# Nanobody substitutions against a dioxygenase ferredoxin subunit

The target is the bifunctional 3-phenylpropionate/cinnamic acid dioxygenase ferredoxin subunit.

Target sequence: MLRACTVDELPPGESVRIAGPEPIAVFNADGELYAIGDTCSHQDASLADGWLEGCFVECPLHAALFDLRTGLPSCLPAKEAVRTYEVRVEAGVIYVLAEAAGRAEDAA

Starting nanobody binder, numbered sequentially along the chain: QLQLVESGGGLVQAGGSLRLSCTASGSTSKEGWFRQGPGKEREFVAYINVKNGRTYYADSVKGRFTISRDNAKNTLYLQMNSLKSEDTAVYYCAAQEKGTTEPPVWGKGTRVTVSS

Co-folded model of the target and the binder:
Amino acid sequence: MLRACTVDELPPGESVRIAGPEPIAVFNADGELYAIGDTCSHQDASLADGWLEGCFVECPLHAALFDLRTGLPSCLPAKEAVRTYEVRVEAGVIYVLAEAAGRAEDAA
Amino acid sequence: QLQLVESGGGLVQAGGSLRLSCTASGSTSKEGWFRQGPGKEREFVAYINVKNGRTYYADSVKGRFTISRDNAKNTLYLQMNSLKSEDTAVYYCAAQEKGTTEPPVWGKGTRVTVSS
Repeated sequence: MLRACTVDELPPGESVRIAGPEPIAVFNADGELYAIGDTCSHQDASLADGWLEGCFVECPLHAALFDLRTGLPSCLPAKEAVRTYEVRVEAGVIYVLAEAAGRAEDAA
Repeated sequence: QLQLVESGGGLVQAGGSLRLSCTASGSTSKEGWFRQGPGKEREFVAYINVKNGRTYYADSVKGRFTISRDNAKNTLYLQMNSLKSEDTAVYYCAAQEKGTTEPPVWGKGTRVTVSS
């Protein structure tokens, strides 16, 4: 389980990046927390830096719009899906489950 | 209500430079420059994450344009060097208000014309 930040550090409309070999972007979209793979395959942009509108984030380089619920790109040009991760809040701290096993929810 | 005011557009010869400014009336989290050329779709130019300072550029402007901001003046800049005729467009600043997922607010735009 990876620590992202406290709930107070991630108010609605904000995002944070968990660094690592597979970085993870965590978003607060209108009070709901989502975690997806941070790397837009288009030029290695960080999705945590992107425009957050509702349940979608637009890559800062403007090539891809990702659905936070599914990790699937929703417009052209088509890009590979990003992984989704389970988010848990314990004692006011946001955690992400980055388990390697059982990644059946990541459809390509 | 967040309001954005652009300035700095004008007529410039190819190879020349211009600096665009955009002053925001409130706190922003993300800011960008976009442009729309004659008969074309609006396209991304440059982008800055206000929180962490990271910047991104369209391939067509990398090495020629620089996005920056003056936090004390709450003002976003676009320094445009080595201008080409292809850079002729109305340039828009856009910003997302801090703490919201509402769509970005857009300025009225400022016209840049690059002549040979």

All structures and effects on binding here are a prediction model's plausible guesses, not measurements.

## Around target E14 and the W51–E53 strand

Round 1: What happens when the binder receives the substitutions K51H+A95V?

Result: Computed binding goes down, so the starting sequence remains the working design. Binder K51 forms a salt bridge with target E14, whereas the shorter, mostly uncharged histidine finds no lasting partner. Binder position 95 only grazes target W51 as either alanine or valine. Elsewhere, binder G99 gains a backbone hydrogen bond to target E14, and binder P104 stops packing against target E53. The lost salt bridge is a likely cause, although neither substitution is tested alone.

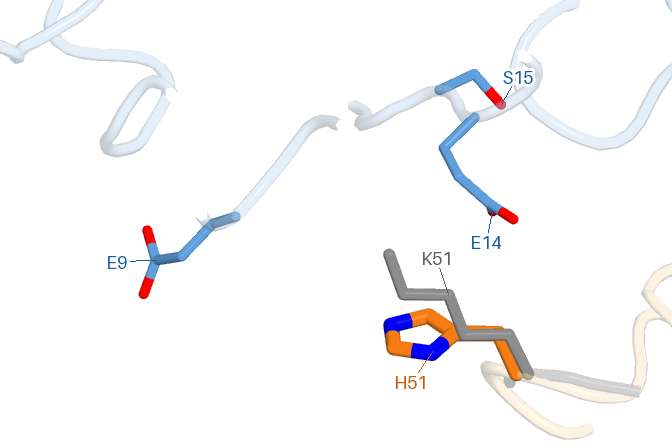
K51H with target E9, E14 and S15, showing the old side chain in gray, the new one in orange and target residues in blue. In every panel, a dashed line is a polar contact in that particular model; the description keeps to bonds found in a majority of the models.

Round 2: How does the binder fare with P103Y?

Result: The substitution is predicted to be deleterious and is dropped. Binder P103 makes only glancing contact with target E53, and the tyrosine variant cannot be placed reliably. So little contact does not explain the decline, though proline may help by stiffening the binder's CDR3 loop.

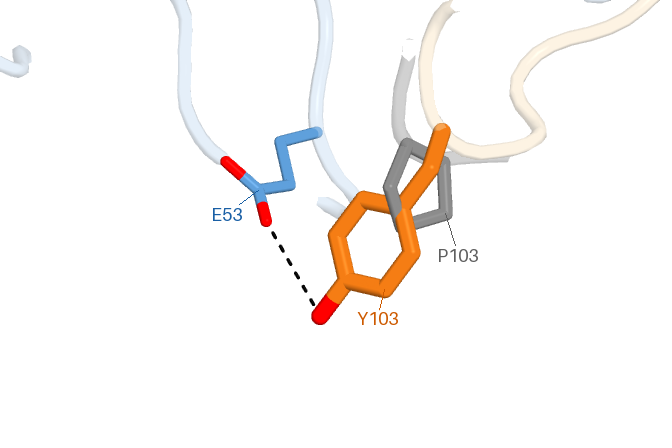
P103Y shown with target E53.

Round 3: What is the effect of Q96Y?

Result: It is predicted to destabilize the complex severely, so Q96 stays. This glutamine lies against target W51 and hydrogen-bonds to the backbone of target L52. With tyrosine, no dependable binding arrangement emerges. A bulky ring probably cannot fit where the slender glutamine brings its amide to the target's main chain.

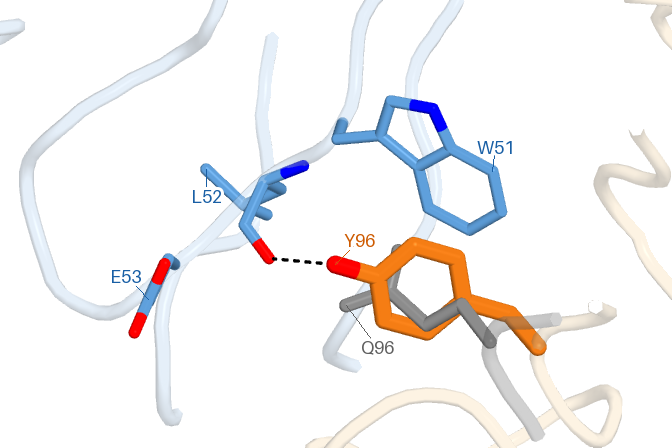
Q96Y shown with target W51, L52 and E53.

Round 4: What does removing a methyl group through A94G do?

Result: The calculation disfavors it, and alanine is retained. Both residues merely brush target W51, so the contacts offer no explanation. Glycine might loosen the base of the binder's CDR3.

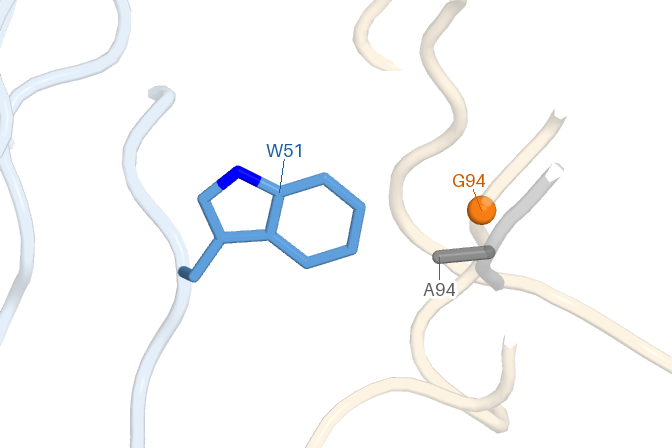
A94G shown with target W51.

## The surface around target D49

Round 5: How does the complex respond to Y47L+G99I?

Result: Computed binding goes down sharply, and the pair is discarded. Binder Y47 rests against target D49, W51 and P60 and hydrogen-bonds to the D49 backbone, while binder G99 skims target P12, G13 and E14. The variant has no trustworthy placement. Leucine may cover the ring's patch poorly, or isoleucine may crowd a turn that needs glycine, and this round cannot tell those possibilities apart.

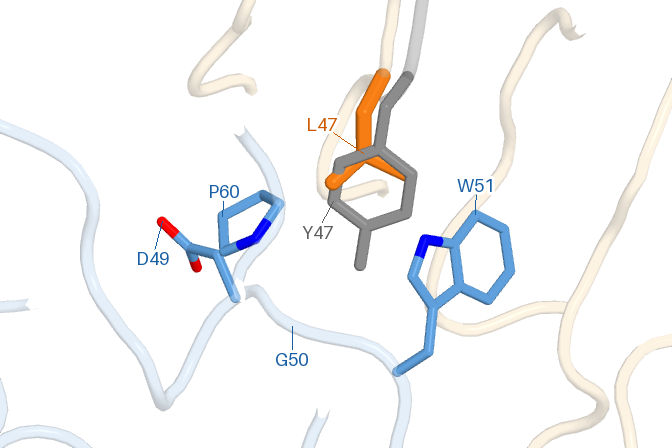
Y47L shown with target D49, G50, W51 and P60.

Round 6: What follows from N52S, an exchange of polar side chains?

Result: N52S is predicted to diminish binding and is not kept. Asparagine and serine each hydrogen-bond to target D49, so no lost contact accounts for the difference. The longer asparagine may reach the carboxylate with better geometry.

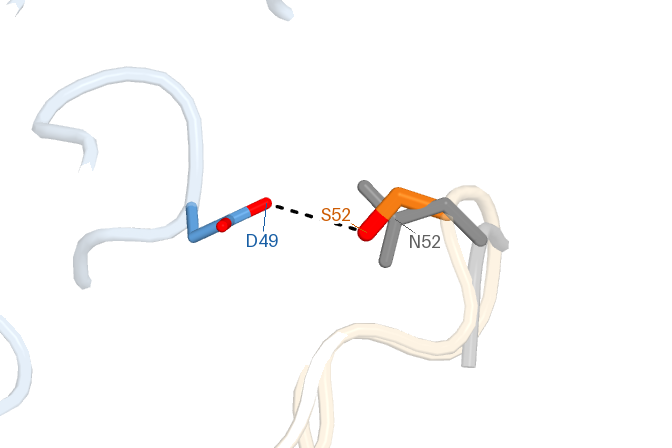
N52S shown with target D49.

## The binder's CDR3 along target W51–G54

Round 7: What do E97R+T101I do together?

Result: The pair is disfavored by the calculation, leaving the working design unchanged. Binder position 97 has no persistent target contact with either charge. Binder T101 hydrogen-bonds to target D30 and packs against target D30, L52 and E53. Isoleucine, which has no hydroxyl, gives up that bond and the E53 contact, but adds packing and a backbone-to-backbone hydrogen bond with target G54. The cost could come from this trade or from an indirect effect of the charge reversal.

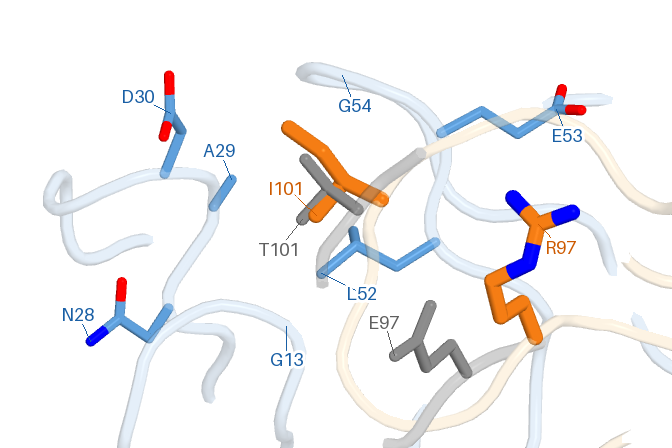
E97R+T101I shown with target A29, D30, L52, E53 and G54.

Round 8: How does Q96L+T101H turn out?

Result: It is predicted to be strongly deleterious, and neither substitution is carried forward. In the working design, Q96 engages target W51 and the L52 backbone, while T101 engages target D30, L52 and E53. The variant's position on the target is uncertain. Leucine cannot supply glutamine's side-chain hydrogen bond, which fits the reading of round 3, but the histidine may also contribute.

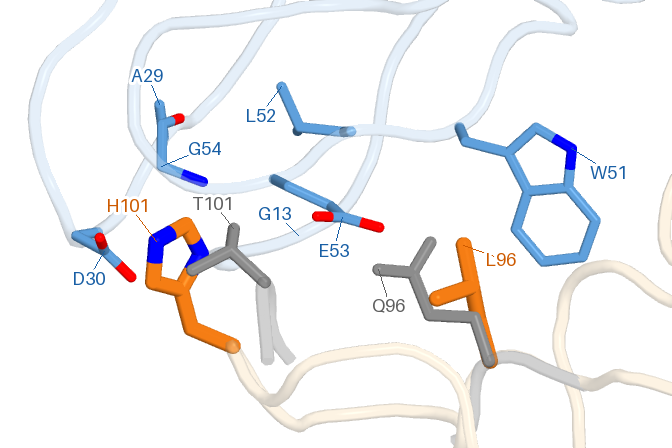
Q96L+T101H laid onto the earlier design's pose, with target D30, W51, L52 and E53.

Round 9: What comes of E31I+P104Y?

Result: Computed binding goes far down, so the starting sequence is still the working design. Binder E31 has only marginal contact with target W51, whereas binder P104 sits against target W51 and E53. No reliable pose is found for the variant. Crowding by tyrosine or altered loop shapes could be responsible, but the effect cannot be assigned to either substitution.

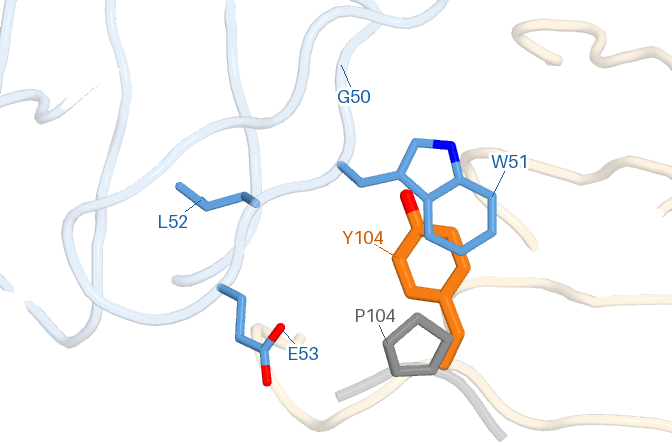
P104Y shown with target G50, W51, L52 and E53.

## The target's D49–W51 patch

Round 10: What does removing a hydroxyl through Y47F do?

Result: Y47F is predicted to stabilize the complex and enters the working design. Phenylalanine keeps the packing against target D49, W51 and P60 while giving up the hydrogen bond to the D49 backbone. Meanwhile, binder K30 switches from packing against target G50 to hydrogen-bonding with its backbone. The tyrosine's bond may not repay the cost of taking its hydroxyl out of water, or removing the hydroxyl may let the lysine settle better.

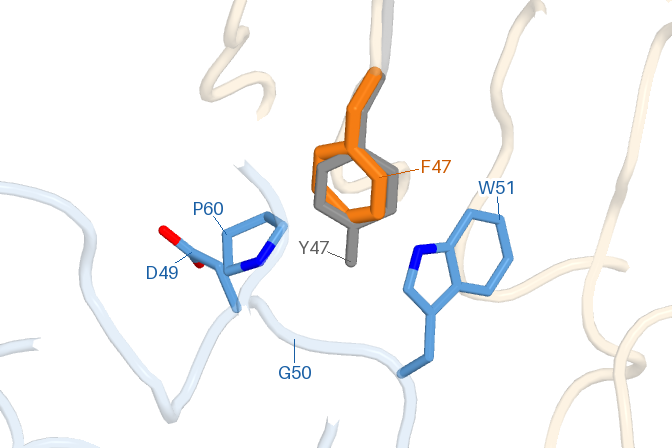
Y47F shown with target D49, G50, W51 and P60.

Round 11: How does the working design respond to K30I?

Result: The substitution is predicted to diminish binding greatly, and lysine stays. Binder K30 lies along target D49 and W51 and hydrogen-bonds to the target G50 backbone. The isoleucine variant cannot be positioned with confidence. This site seems to suit a long, flexible chain with a polar tip, which a short, branched hydrocarbon cannot imitate.

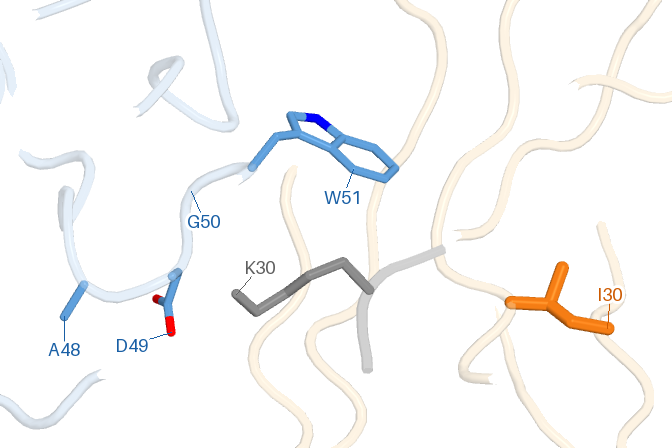
K30I laid onto the earlier design's pose, with target A48, D49, G50 and W51.

## The binder's CDR3 and position 47

Round 12: What is the effect of T100S+T101I?

Result: Computed binding goes up, and both substitutions join the working design. Binder position 100 stays peripheral, lightly touching target G13 and L52 and losing a faint contact with target P12. At binder position 101, isoleucine keeps the packing against target A29, D30 and L52 and the main-chain hydrogen bond with target G54, which threonine also makes in this background. It loses the hydrogen bond to D30 and packs against G54 in place of E53.

A nonpolar side chain may suit the surface formed by target A29 and L52. However, T101I also belongs to the disfavored pair of round 7, with a different partner and background, so it cannot take the credit alone.

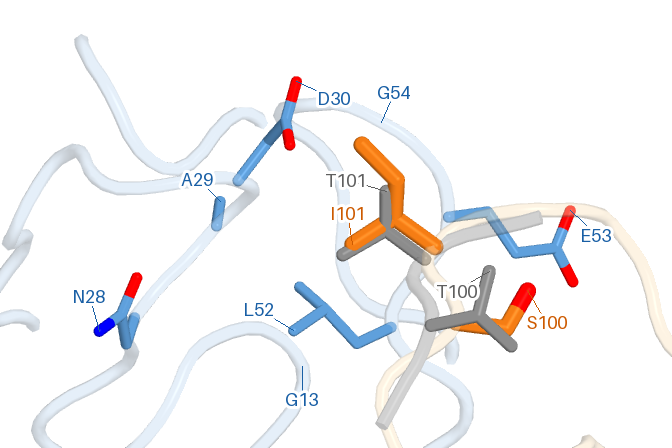
T100S+T101I shown with target G13, A29, D30, L52, E53 and G54.

Round 13: What happens with F47Y in this background?

Result: Restoring tyrosine is predicted to destabilize the complex, so F47 remains. The hydrogen bond to the target D49 backbone returns, and the ring still meets target D49, W51 and P60. Together with round 10, this shows that an extra hydrogen bond need not improve predicted binding.

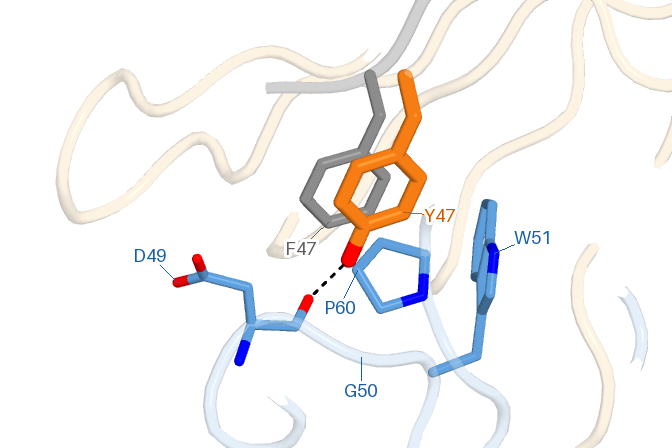
F47Y shown with target D49, G50, W51 and P60.

Round 14: How does the binder fare with P104R?

Result: P104R is predicted to boost binding and is adopted. By this stage, binder P104 packs only against target W51. Arginine preserves that contact, adds a backbone hydrogen bond to target E53 and forms salt bridges with target E53 and E58. The gain probably arises because its long stem can lie against the tryptophan while its positive end reaches the acidic side chains.

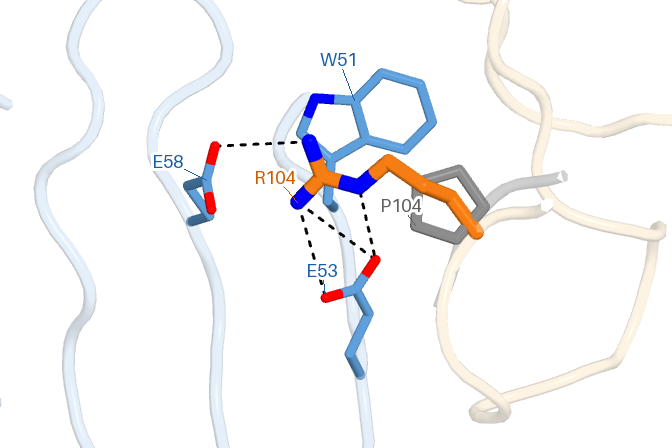
P104R shown with target W51, E53 and E58.

Round 15: What does reversing a charge through E102K do?

Result: It is predicted to be neutral, and the working design keeps E102. The glutamate scarcely reaches target E53, and the lysine only brushes target L52 and E53, forming no salt bridge. Positive charge near this acidic patch apparently offers little unless it is placed to pair directly.

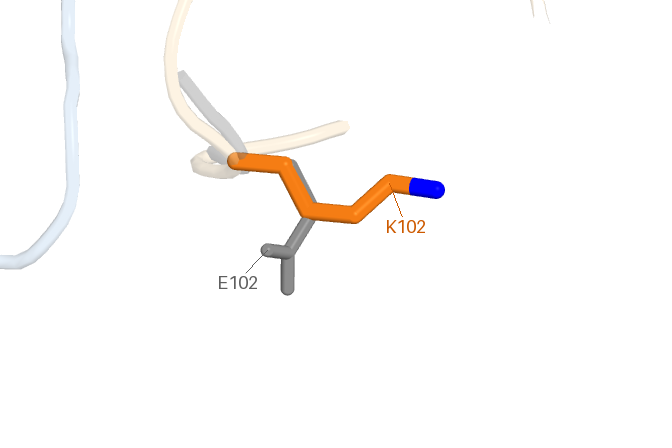
E102K, with no target residue close enough to be drawn.

Round 16: What follows from F47M?

Result: Computed binding stays about level, and F47 is retained. Methionine packs against target W51 and P60 but no longer against D49. Nonpolar coverage of W51 and P60 therefore seems to matter more than an aromatic ring. Leucine is also nonpolar, but its poor showing in round 5 could reflect either its branched shape or the accompanying G99I.

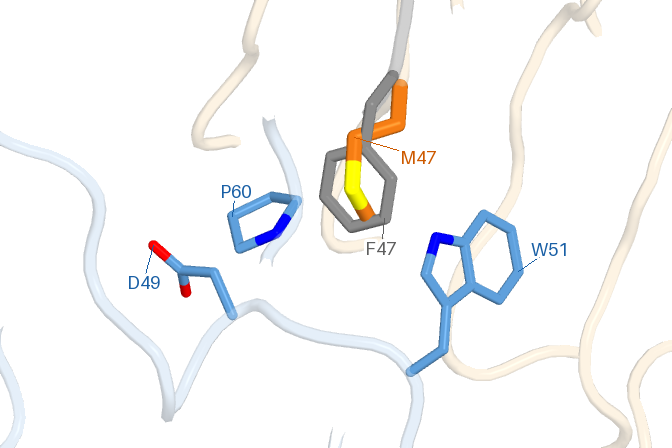
F47M shown with target D49, W51 and P60.

## The whole interface

The best design overall is the working design from round 14, which carries Y47F+T100S+T101I+P104R. The calculation strongly favors it over the start, and its interface is predicted with confidence.

Final sequence: QLQLVESGGGLVQAGGSLRLSCTASGSTSKEGWFRQGPGKEREFVAFINVKNGRTYYADSVKGRFTISRDNAKNTLYLQMNSLKSEDTAVYYCAAQEKGSIEPRVWGKGTRVTVSS

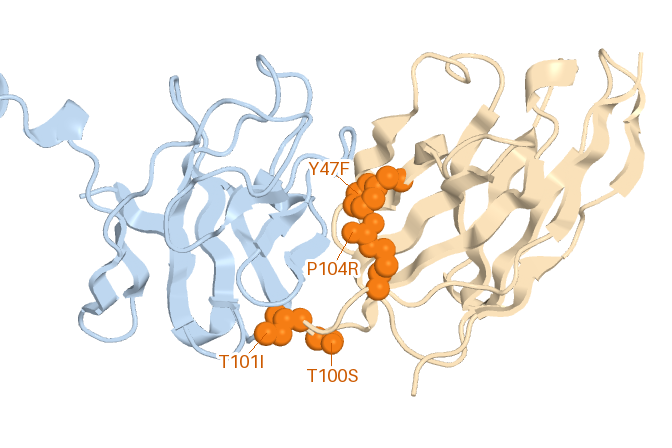
The whole final complex, with the target in pale blue, the binder in pale orange and side chains that differ from the start as orange spheres.

What does this target want from a binder?

The predictions favor packing around target W51, P60 and L61, beside a polar network centered on target D49. Binder K30, F34, F47, Q96 and R104 surround W51, while binder F44 and Y56 cover P60 and L61. Target D49 takes hydrogen bonds from binder N49, N52 and Y56 and a salt bridge from binder R54. Of these binder residues, F34, F44, N49, R54 and Y56 are never varied, so their importance is inferred from contacts alone.

On the binder, position 47 does best with phenylalanine or methionine, and position 52 prefers asparagine to serine. Positions 30 and 96 appear to need flexible side chains whose polar tips reach the target backbone. Positive charge is favored where it meets a carboxylate directly, as with R104 at target E53 and E58, and probably K51 at target E14. Isoleucine at 101, against target A29 and L52, is favored in company with S100.

The predictions argue against isoleucine at binder position 30, tyrosine at 47, 96 or 103, and glycine at 94. They also give no reason to add charge that lacks a partner, and they suggest caution with residues such as binder A94 and P103, which matter to computed binding despite hardly meeting the target.